# Reading an antibody interface on a thiamine-binding domain protein

The target is a thiamine-binding protein domain-containing protein from Verrucomicrobiota, possibly shown here as a single domain. Its site spans the N-terminal tail, neighbouring strands and an edge formed by helices.

Target sequence: MEKTDPLISLQVSVYALDGNVREAVHCYLDALDASGLARDTGTMSTVVWGEADEVWDGLRKAYEAVAAKHKVVVNVGMSNIAPLPARASGQRE

The binder is an antibody Fv, numbered sequentially along VH and along VL.

Starting design: VH: DVQLQESGPSLVKPSQTLSLTCSVTGDSIDRYMWSWIRKFPGNRLEYMGFVANKDYNNYNPSLKSRISITRDTSKNQYYLDLNSVTTEDTATYYCANRSNGYWGQGTLVTVSA VL: DIVLTQSPATLSVTPGNSVSLSCRASQSVGDRLHWYQQKSHESPRLLIKYAKTLESGIPSRFSGSGSGTDFTLSINSVETEDFGMYFCQQKYGKRLTFGGGTKLEIK

Structure prediction before any mutation:
């Protein structure tokens, strides 16, 4: 059970409720990057994908990092369908 | 529940292409990222690369001119091709998912004239 | 590539004693450092994930610590079944890499 690690994709949006939107988003993205996760950040959301355990662990740590400093709502849509198009970064270089 | 098994030649001559197959049972290969790893005499492990879907793969740069990792979802198999081998390519080759939770038994490939 | 340097290369220990194995990364990998055990004639087995998290089914005498560039695997009260090779692996960079390994052997 814990040895299975199937592919997963998440679409994540972070909404700051304390007025510090840019700071909250930067904190969140920096924490995702510290976890080495592949991401494609658009205008309104970030798509994160990879092996499920790594993705969930990185998301949890990113939420914890931003929640320690900001009041936020984080929306997550998840899918087990194929990963993003090839132009998306795979892993942190 | 997921099982991996390597198959292919145990002896390859220098300058030939080393071709190995990993047969996966218990789940579809579409669900995971798949890798090849080798262990040299002297117990050093080398990560050779991975394949996810046709749009996503990555190879060890020391091998990138010689290596190809491909998959066939209809057979639930993925493959290693390593061109222009030398005796330095003698190793035990493992297939594994990228998370390294599932490993094959390993297959020793000797490169010798 | 991110180079992982393991030390010592060989560690001799009498069963019952405790040991620590070191892994140093050439650049920060955060907590994306994992530890594997490989016994003779077996495939590698995951022991510790994310530097510190014990994999299910692994004895509690194993533990991991560290972050960034310096990591340690500790084994409290080594048992005879623990002898073999130990490898660290990073999953931070685009390409995964392994350390050179530490051989744990009976003294």
């Amino acid at each position: 059970m814990e040895k299975t690690d199937p592919l997963i994709s998440l679409q994540v949006s972070v909404y700051a409720l304390d007025g510090n939107v840019r700071e909250a988003v930067h904190c969140y993205l920096d924490a995702l990057d510290a976890s080495g996760l592949a991401r494609d950040t658009g205008t309104m959301s970030t798509v994160v994908w990879g092996e499920a355990d790594e993705v969930w662990d990185g998301l949890r740590k990113a939420y914890e990092a931003v929640a320690a400093k900001h009041k936020v709502v984080v929306n997550v849509g998840m899918s087990n369908i194929a990963p993003l198009p090839a132009r998306a970064s795979g892993q942190r270089e | 529940d997921v099982q991996l098994q390597e198959s292919g030649p145990s002896l390859v001559k220098p300058s030939q292409t080393l071709s190995l197959t990993c047969s996966v049972t218990g789940d579809s290969i579409d669900r995971y990222m798949w890798s090849w790893i080798r262990k040299f005499p002297g117990n050093r492990l080398e990560y050779m690369g991975f394949v996810a879907n046709k749009d996503y793969n990555n190879y060890n740069p020391s091998l990138k001119s010689r290596i190809s990792i491909t998959r066939d979802t209809s057979k639930n198999q993925y493959y290693l091709d390593l061109n222009s081998v030398t005796t330095e390519d003698t190793a035990t080759y493992y297939c594994a998912n990228r998370s390294n939770g599932y490993w094959g038994q390993g297959t020793l490939v000797t490169v010798s004239a | 590539d991110i180079v992982l340097t393991q030390s010592p290369a060989t560690l001799s220990v009498t069963p019952g004693n405790s040991v620590s194995l070191s892994c140093r990364a050439s650049q920060s990998v955060g907590d994306r450092l994992h530890w594997y055990q490989q016994k003779s004639h077996e495939s590698p087995r995951l022991l510790i994930k994310y530097a510190k998290t014990l994999e299910s089914g692994i004895p509690s005498r194993f533990s991991g610590s560290g972050s960034g560039t310096d990591f340690t695997l500790s084994i409290n009260s080594v048992e005879t079944e623990d002898f073999g090779m130990y490898f660290c692996q990073q999953k931070y960079g685009k390409r995964l890499t392994f350390g050179g390994g530490t051989k744990l052997e009976i003294k």

All structures and changes in binding here are computed, not measured. Each design is compared with the parent, the best so far, and its replacements carry forward only where it is said to become the parent.

## The VH loops

Is replacing VH tyrosine 32 with histidine and VH asparagine 53 with tyrosine an upgrade or a downgrade?

Prediction: a downgrade. In the parent, Tyr32 of CDR-H1 lies against target Thr4, Asp5 and Pro6, while Asn53 of CDR-H2 only grazes Pro83. The variant cannot be placed reliably, and neither replacement can be blamed alone.

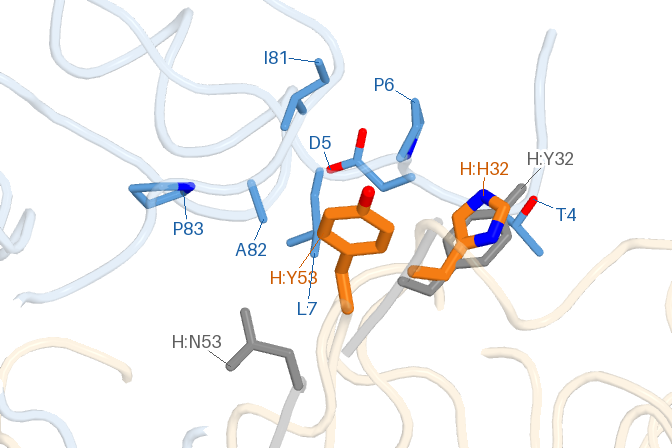
VH tyrosine 32 to histidine and asparagine 53 to tyrosine near target Thr4, Pro6 and Pro83, with old side chains gray, new ones orange and target residues blue. The close-ups each come from a single predicted structure, whose polar contacts are dashed; a bond that most other predictions lack is treated as absent in the text.

Is binding preserved with VH methionine 33 to lysine and VH arginine 98 to tyrosine?

Prediction: no, it is reduced. Met33 of CDR-H1 rests on target Leu7, Gly50 and Glu51, and Arg98 of CDR-H3 forms salt bridges with Glu51 and Glu54. No dependable pose emerges, perhaps because greasy packing and charge pairing are both disturbed.

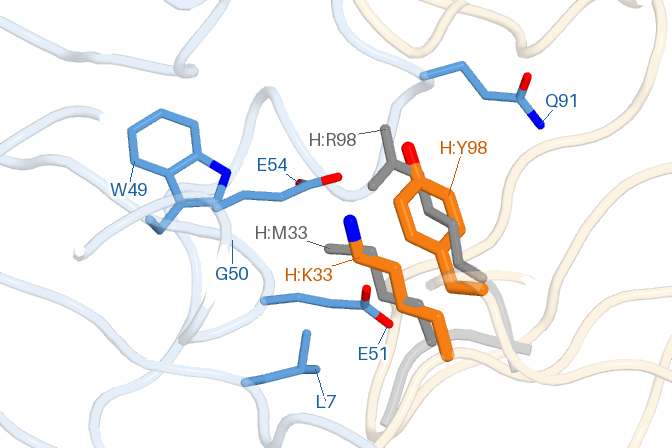
VH methionine 33 to lysine and arginine 98 to tyrosine near target Leu7, Glu51 and Glu54.

## The VL loops and CDR-H1

Does VL tyrosine 92 to arginine make the antibody bind better?

Prediction: no, binding stays about the same. This CDR-L3 tyrosine touches target Ala34 and Gly36 and hydrogen-bonds to the target's own Arg92. The arginine keeps only Ala34, while VH Tyr56 picks up target Ala38, possibly compensating.

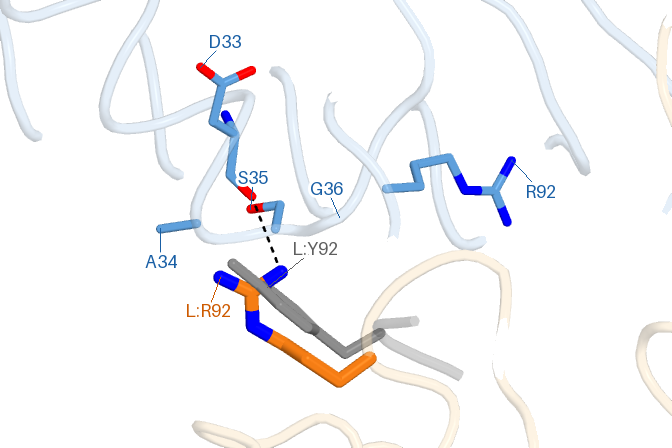
VL tyrosine 92 to arginine near target Ala34, Gly36 and Arg92.

With VH methionine 33 to isoleucine and VL lysine 94 to asparagine, is the binder better, worse or equivalent?

Prediction: equivalent. Isoleucine loses target Gly50 but still covers Leu7 and Glu51, suggesting another hydrophobic residue can serve. VL position 94, in CDR-L3, merely brushes the target's C-terminal tail either way. VH Ser99 slips off target Asp5.

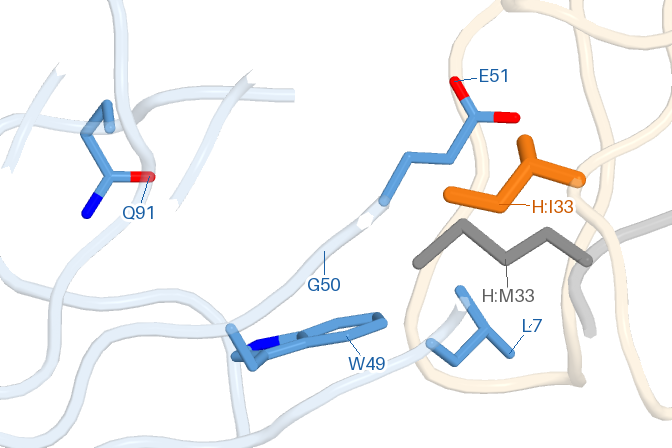
VH methionine 33 to isoleucine near target Leu7, Gly50 and Glu51.

Do VL arginine 32 to asparagine and VL lysine 94 to alanine damage binding?

Prediction: they do; binding suffers. Arg32 of CDR-L1 hydrogen-bonds to target Ser35 and pairs with Asp57, despite nearby Lys61. The variant's position is uncertain, but with Lys94 so peripheral, losing the long, charged arginine is the likelier cause.

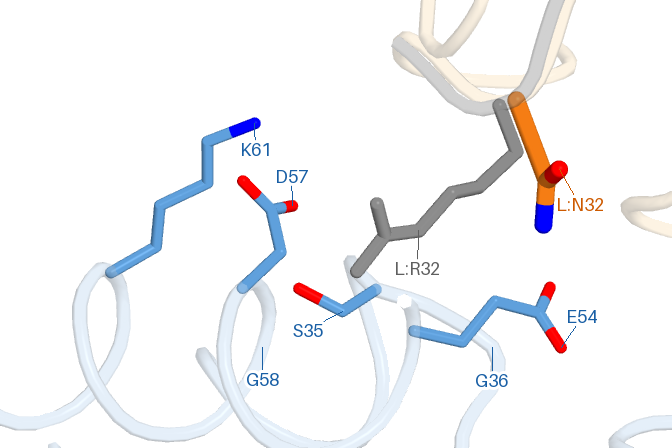
VL arginine 32 to asparagine, laid onto the parent's pose, near target Ser35, Asp57 and Lys61.

## CDR-H3 and CDR-H1, along the tail and strands

What is the binding outcome of VH tyrosine 102 to tryptophan?

Prediction: no meaningful shift. This CDR-H3 tyrosine leans on target Lys3 and Thr4. Tryptophan keeps only Thr4, and VL Lys49 ends up near the like-charged Lys3. A larger ring appears to add nothing.

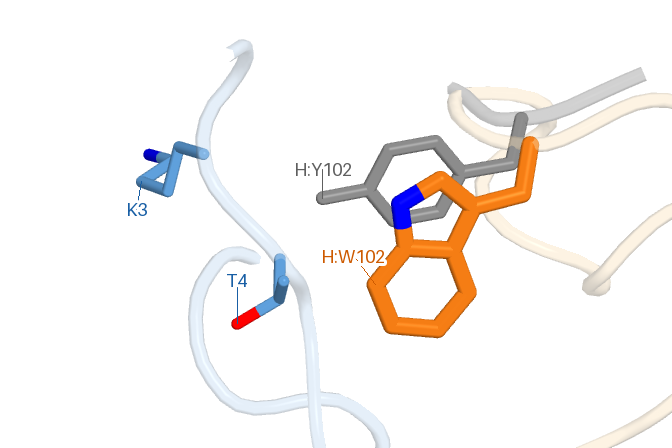
VH tyrosine 102 to tryptophan near target Lys3 and Thr4.

Is the pair VH tyrosine 32 to leucine and VH tyrosine 102 to arginine an upgrade or a downgrade?

Prediction: a large downgrade. Both rings that flank target Thr4 disappear, and the model finds no convincing placement. Leucine may be a poor substitute for a flat ring against Pro6, though the two effects cannot be separated.

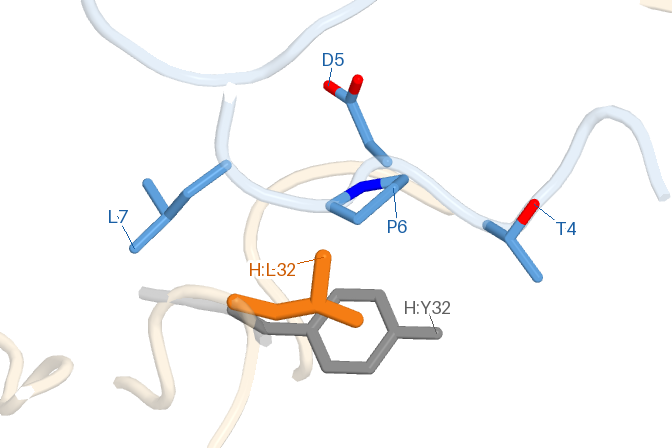
VH tyrosine 32 to leucine, laid onto the parent's pose, near target Thr4, Asp5 and Pro6.

Is binding preserved with VH methionine 33 to lysine alone?

Prediction: no, it is greatly reduced. The pose is unresolved where methionine had covered target Leu7, Gly50 and Glu51. Since isoleucine is tolerated, the likely cost is burying a charge beside Leu7, even with acidic Glu51 close by.

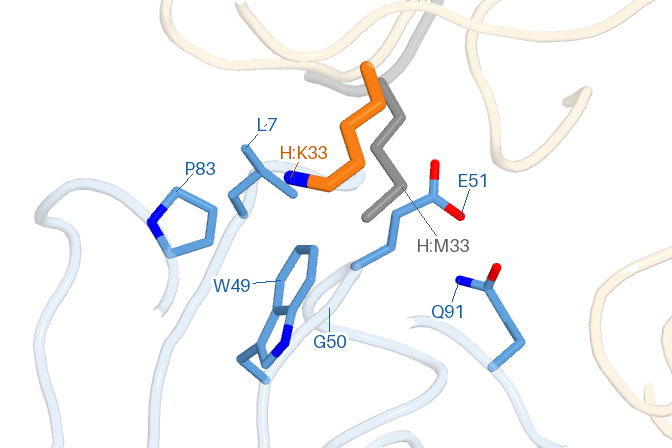
VH methionine 33 to lysine, laid onto the parent's pose, near target Leu7, Gly50 and Glu51.

Does VH glycine 101 to lysine make the antibody bind better?

Prediction: yes, binding goes up. This CDR-H3 glycine has no lasting contact, whereas lysine reaches target Asp5 and Asp53 and forms salt bridges. VH Tyr102 gains a hydrogen bond to the Thr4 backbone, and VH Ser99 stops packing on Asp5. The positive charge seems well matched to this acidic patch, and the design becomes the parent.

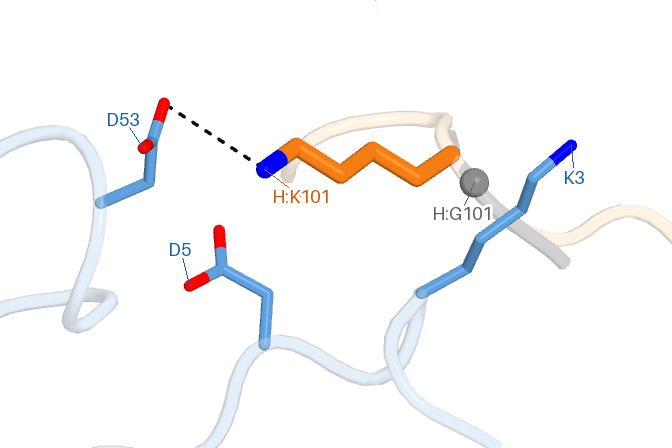
VH glycine 101 to lysine near target Asp5 and Asp53.

## The helical edge and the tip of the tail

With VL aspartate 31 to tyrosine and VL tyrosine 92 to arginine, is the binder better, worse or equivalent?

Prediction: much worse. Asp31 of CDR-L1 pairs with target Lys61, although it also sits near Asp57, and Tyr92 touches Ala34. No trustworthy pose remains. Arginine 92 alone was neutral in the earlier parent, so suspicion falls on exchanging the salt bridge for a bulky ring.

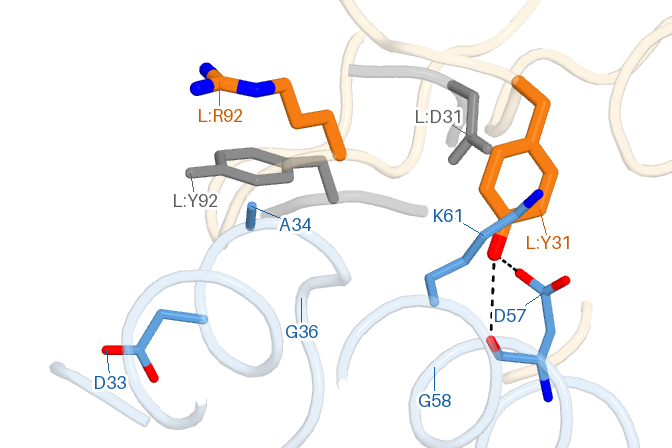
VL aspartate 31 to tyrosine and tyrosine 92 to arginine near target Ala34, Asp57 and Lys61.

Do VH tyrosine 102 to isoleucine and VL lysine 49 to histidine damage binding?

Prediction: they don't; binding is stable. Isoleucine still touches target Thr4 but gives up Lys3 and the backbone hydrogen bonds. In the VL framework, histidine barely reaches Asp53, lysine's salt-bridge partner. The contacts do not explain why these losses cost so little.

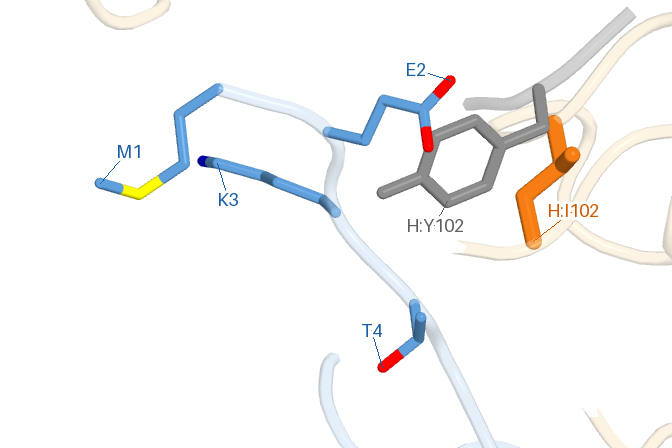
VH tyrosine 102 to isoleucine near target Lys3 and Thr4.

What is the binding outcome of VH serine 99 to glycine with VH tyrosine 102 to arginine?

Prediction: an improvement. Glycine, in CDR-H3, drops serine's hydrogen bond to target Asp5 but keeps the backbone bond to Glu51. Arginine trades Lys3 for Met1, stays on Thr4 and bonds to the Glu2 backbone. VH Asp1 now engages Lys3 and Thr4, while VH Arg31 leaves Pro6. A better hold on the tail may explain the pair's gain, and this design becomes the parent.

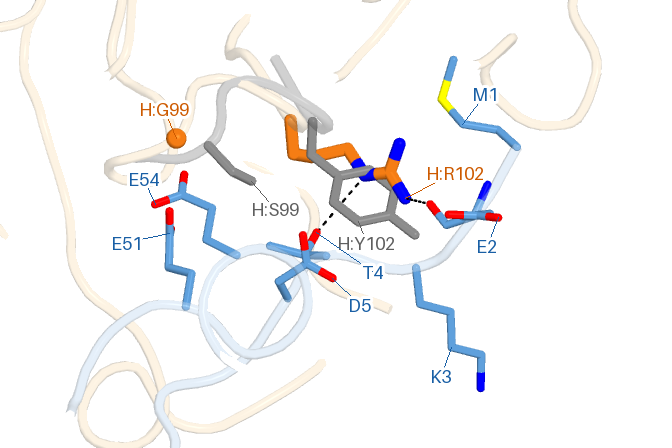
VH tyrosine 102 to arginine and serine 99 to glycine near target Met1, Glu2, Thr4 and Glu51.

Is the pair VL glutamate 55 to isoleucine and VL arginine 95 to isoleucine an upgrade or a downgrade?

Prediction: an upgrade. Glu55 of CDR-L2 sits near target Glu2, acid against acid, and isoleucine packs on that residue instead. Relieved repulsion is a plausible reason, although VL position 95 in CDR-L3, with no steady contact either way, could contribute indirectly. This design becomes the parent.

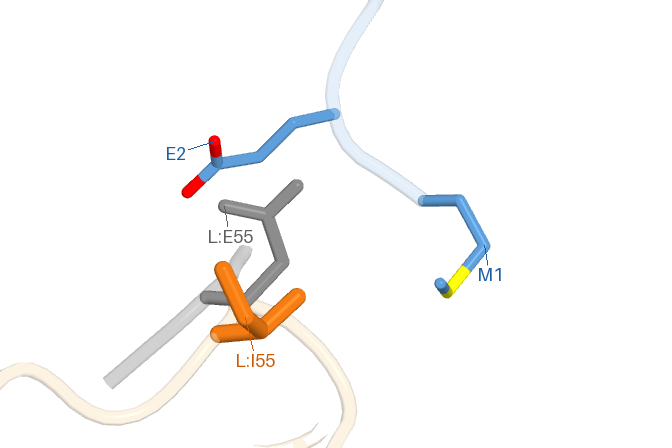
VL glutamate 55 to isoleucine near target Met1 and Glu2.

## CDR-H1 and the surrounding rim

Is binding preserved with VH tyrosine 32 to histidine and VH tyrosine 56 to glutamine?

Prediction: no, it falls sharply. Histidine still touches target Thr4 and Pro6 and bonds to the Asp5 backbone. Glutamine, in CDR-H2, abandons Trp49 for the Pro85 backbone, and VL Lys91 pairs with Glu51. The new polar contacts apparently cannot repay the lost tyrosine packing.

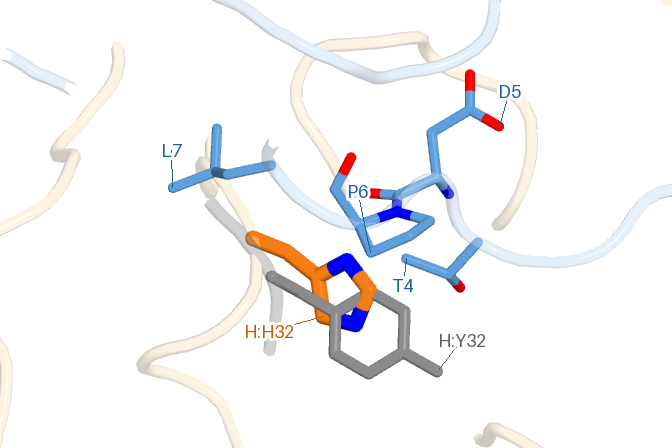
VH tyrosine 32 to histidine near target Thr4, Asp5 and Pro6.

Do VL glycine 30 to aspartate and VL arginine 32 to asparagine make the antibody bind better?

Prediction: no, it binds worse. Asparagine keeps the bond to the target's Ser35 backbone but loses the Ser35 side chain and the Asp57 salt bridge. Aspartate, at a previously noncontacting CDR-L1 position, just skims Ala34. VL Tyr50 also loses its hydrogen bond to Asp53, and VL Tyr92 leaves Gly36. Arginine's reach again seems important.

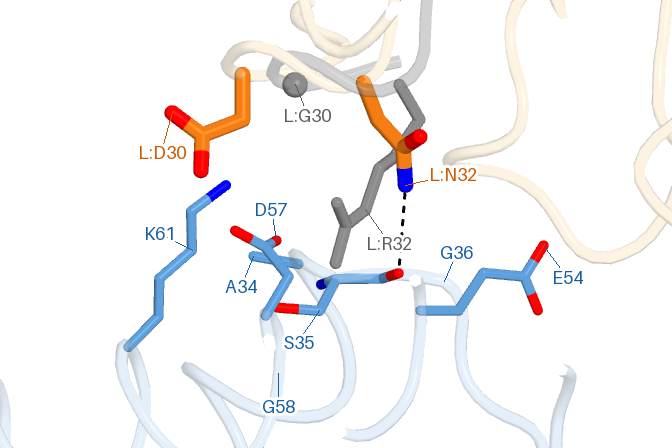
VL arginine 32 to asparagine and glycine 30 to aspartate near target Ala34, Ser35 and Asp57.

With VH tyrosine 32 to proline and VL tyrosine 92 to arginine, is the binder better, worse or equivalent?

Prediction: far worse. Proline retains only target Thr4, leaving Asp5 and Pro6. Arginine exchanges Ala34 for a bond to the Asp33 backbone and stays on Gly36. The pose shifts, with VH Asp27 and Trp34 taking over from VH Asp1 at Thr4. Given arginine's earlier neutrality, proline is the stronger suspect.

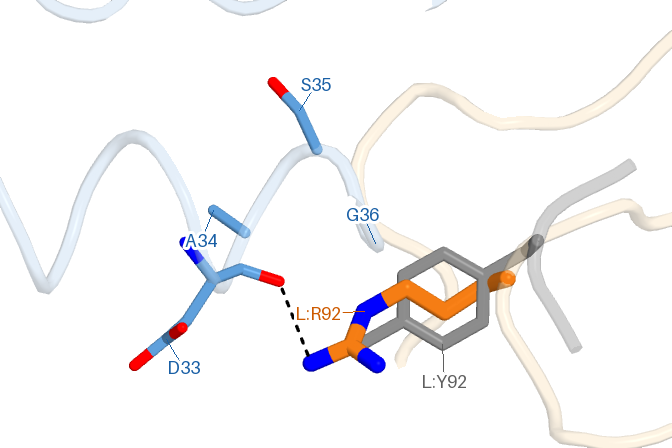
VL tyrosine 92 to arginine near target Asp33, Ala34 and Gly36.

Does VL lysine 49 to arginine damage binding?

Prediction: it does; binding suffers. Both side chains form salt bridges with target Glu2 and Asp53, and VL Ser56 even adds a backbone bond to Glu2. The contacts leave this drop unexplained.

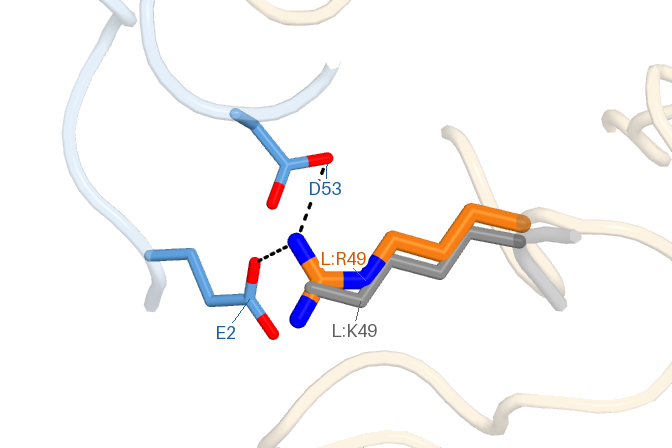
VL lysine 49 to arginine near target Glu2 and Asp53.

What is the binding outcome of VH arginine 31 to histidine with VL tyrosine 92 to asparagine?

Prediction: a reduction. VH position 31 in CDR-H1 keeps its backbone bond to target Leu7, but asparagine loses Gly36 and scarcely reaches Ala34. The antibody shifts, losing VH Val2 on Thr4, VH Tyr56 on Trp49 and the VH Arg98 backbone bond to Glu51. New contacts with target Ala38, Asp40 and Glu51 seem not to compensate.

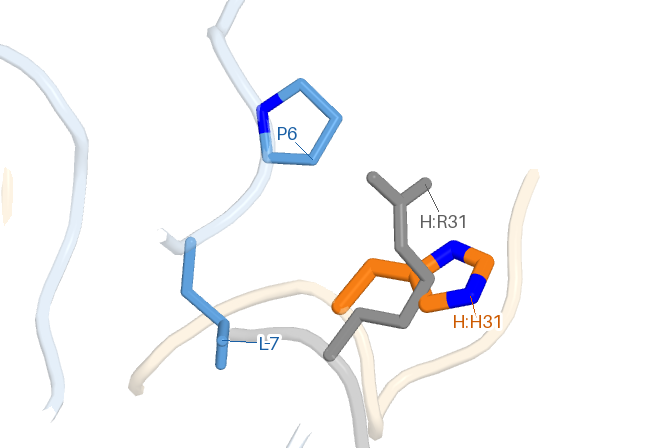
VH arginine 31 to histidine near target Pro6 and Leu7, with the parent laid onto the new pose.

## The whole interface

The best design carries VH serine 99 to glycine, glycine 101 to lysine and tyrosine 102 to arginine, plus VL glutamate 55 to isoleucine and arginine 95 to isoleucine. It is predicted to bind far better than the start, with moderate confidence in the modelled interface.

Final design: VH: DVQLQESGPSLVKPSQTLSLTCSVTGDSIDRYMWSWIRKFPGNRLEYMGFVANKDYNNYNPSLKSRISITRDTSKNQYYLDLNSVTTEDTATYYCANRGNKRWGQGTLVTVSA VL: DIVLTQSPATLSVTPGNSVSLSCRASQSVGDRLHWYQQKSHESPRLLIKYAKTLISGIPSRFSGSGSGTDFTLSINSVETEDFGMYFCQQKYGKILTFGGGTKLEIK

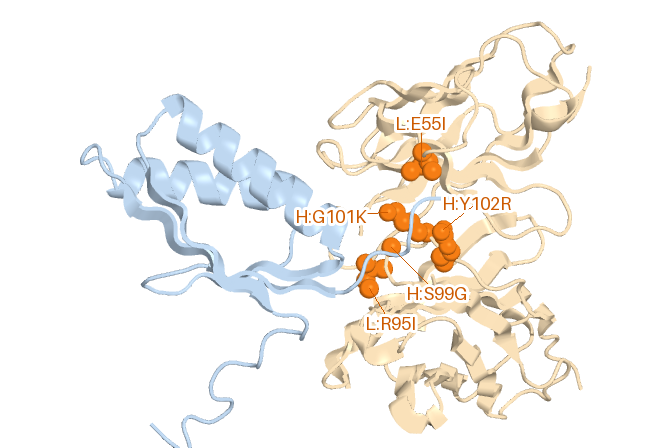
The final complex, with the target pale blue, the binder pale orange and side chains that differ from the start as orange spheres.

The predictions favor positive charge facing the target's acids: VH Lys101 at Glu2 and Asp5, VH Arg98 at Glu54, VL Lys49 at Glu2 and Asp53, and VL Arg32 at Asp57. They also favor VL Asp31 opposite Lys61 and an uncharged VL residue 55 beside Glu2. VH position 102 accepts varied side chains, with arginine reaching the tail's backbone in the best design.

For packing, they favor tyrosine at VH 32 against Thr4 to Pro6, a hydrophobic VH 33 over Leu7, and keeping VH Tyr56 on Trp49 and VL Tyr50 along the acidic helix. Every design lacking VH Tyr32 is predicted to be weaker, though each has a second replacement. The modelled results argue against lysine at VH 33, shortening VL Arg32, and treating arginine as interchangeable with lysine at VL 49.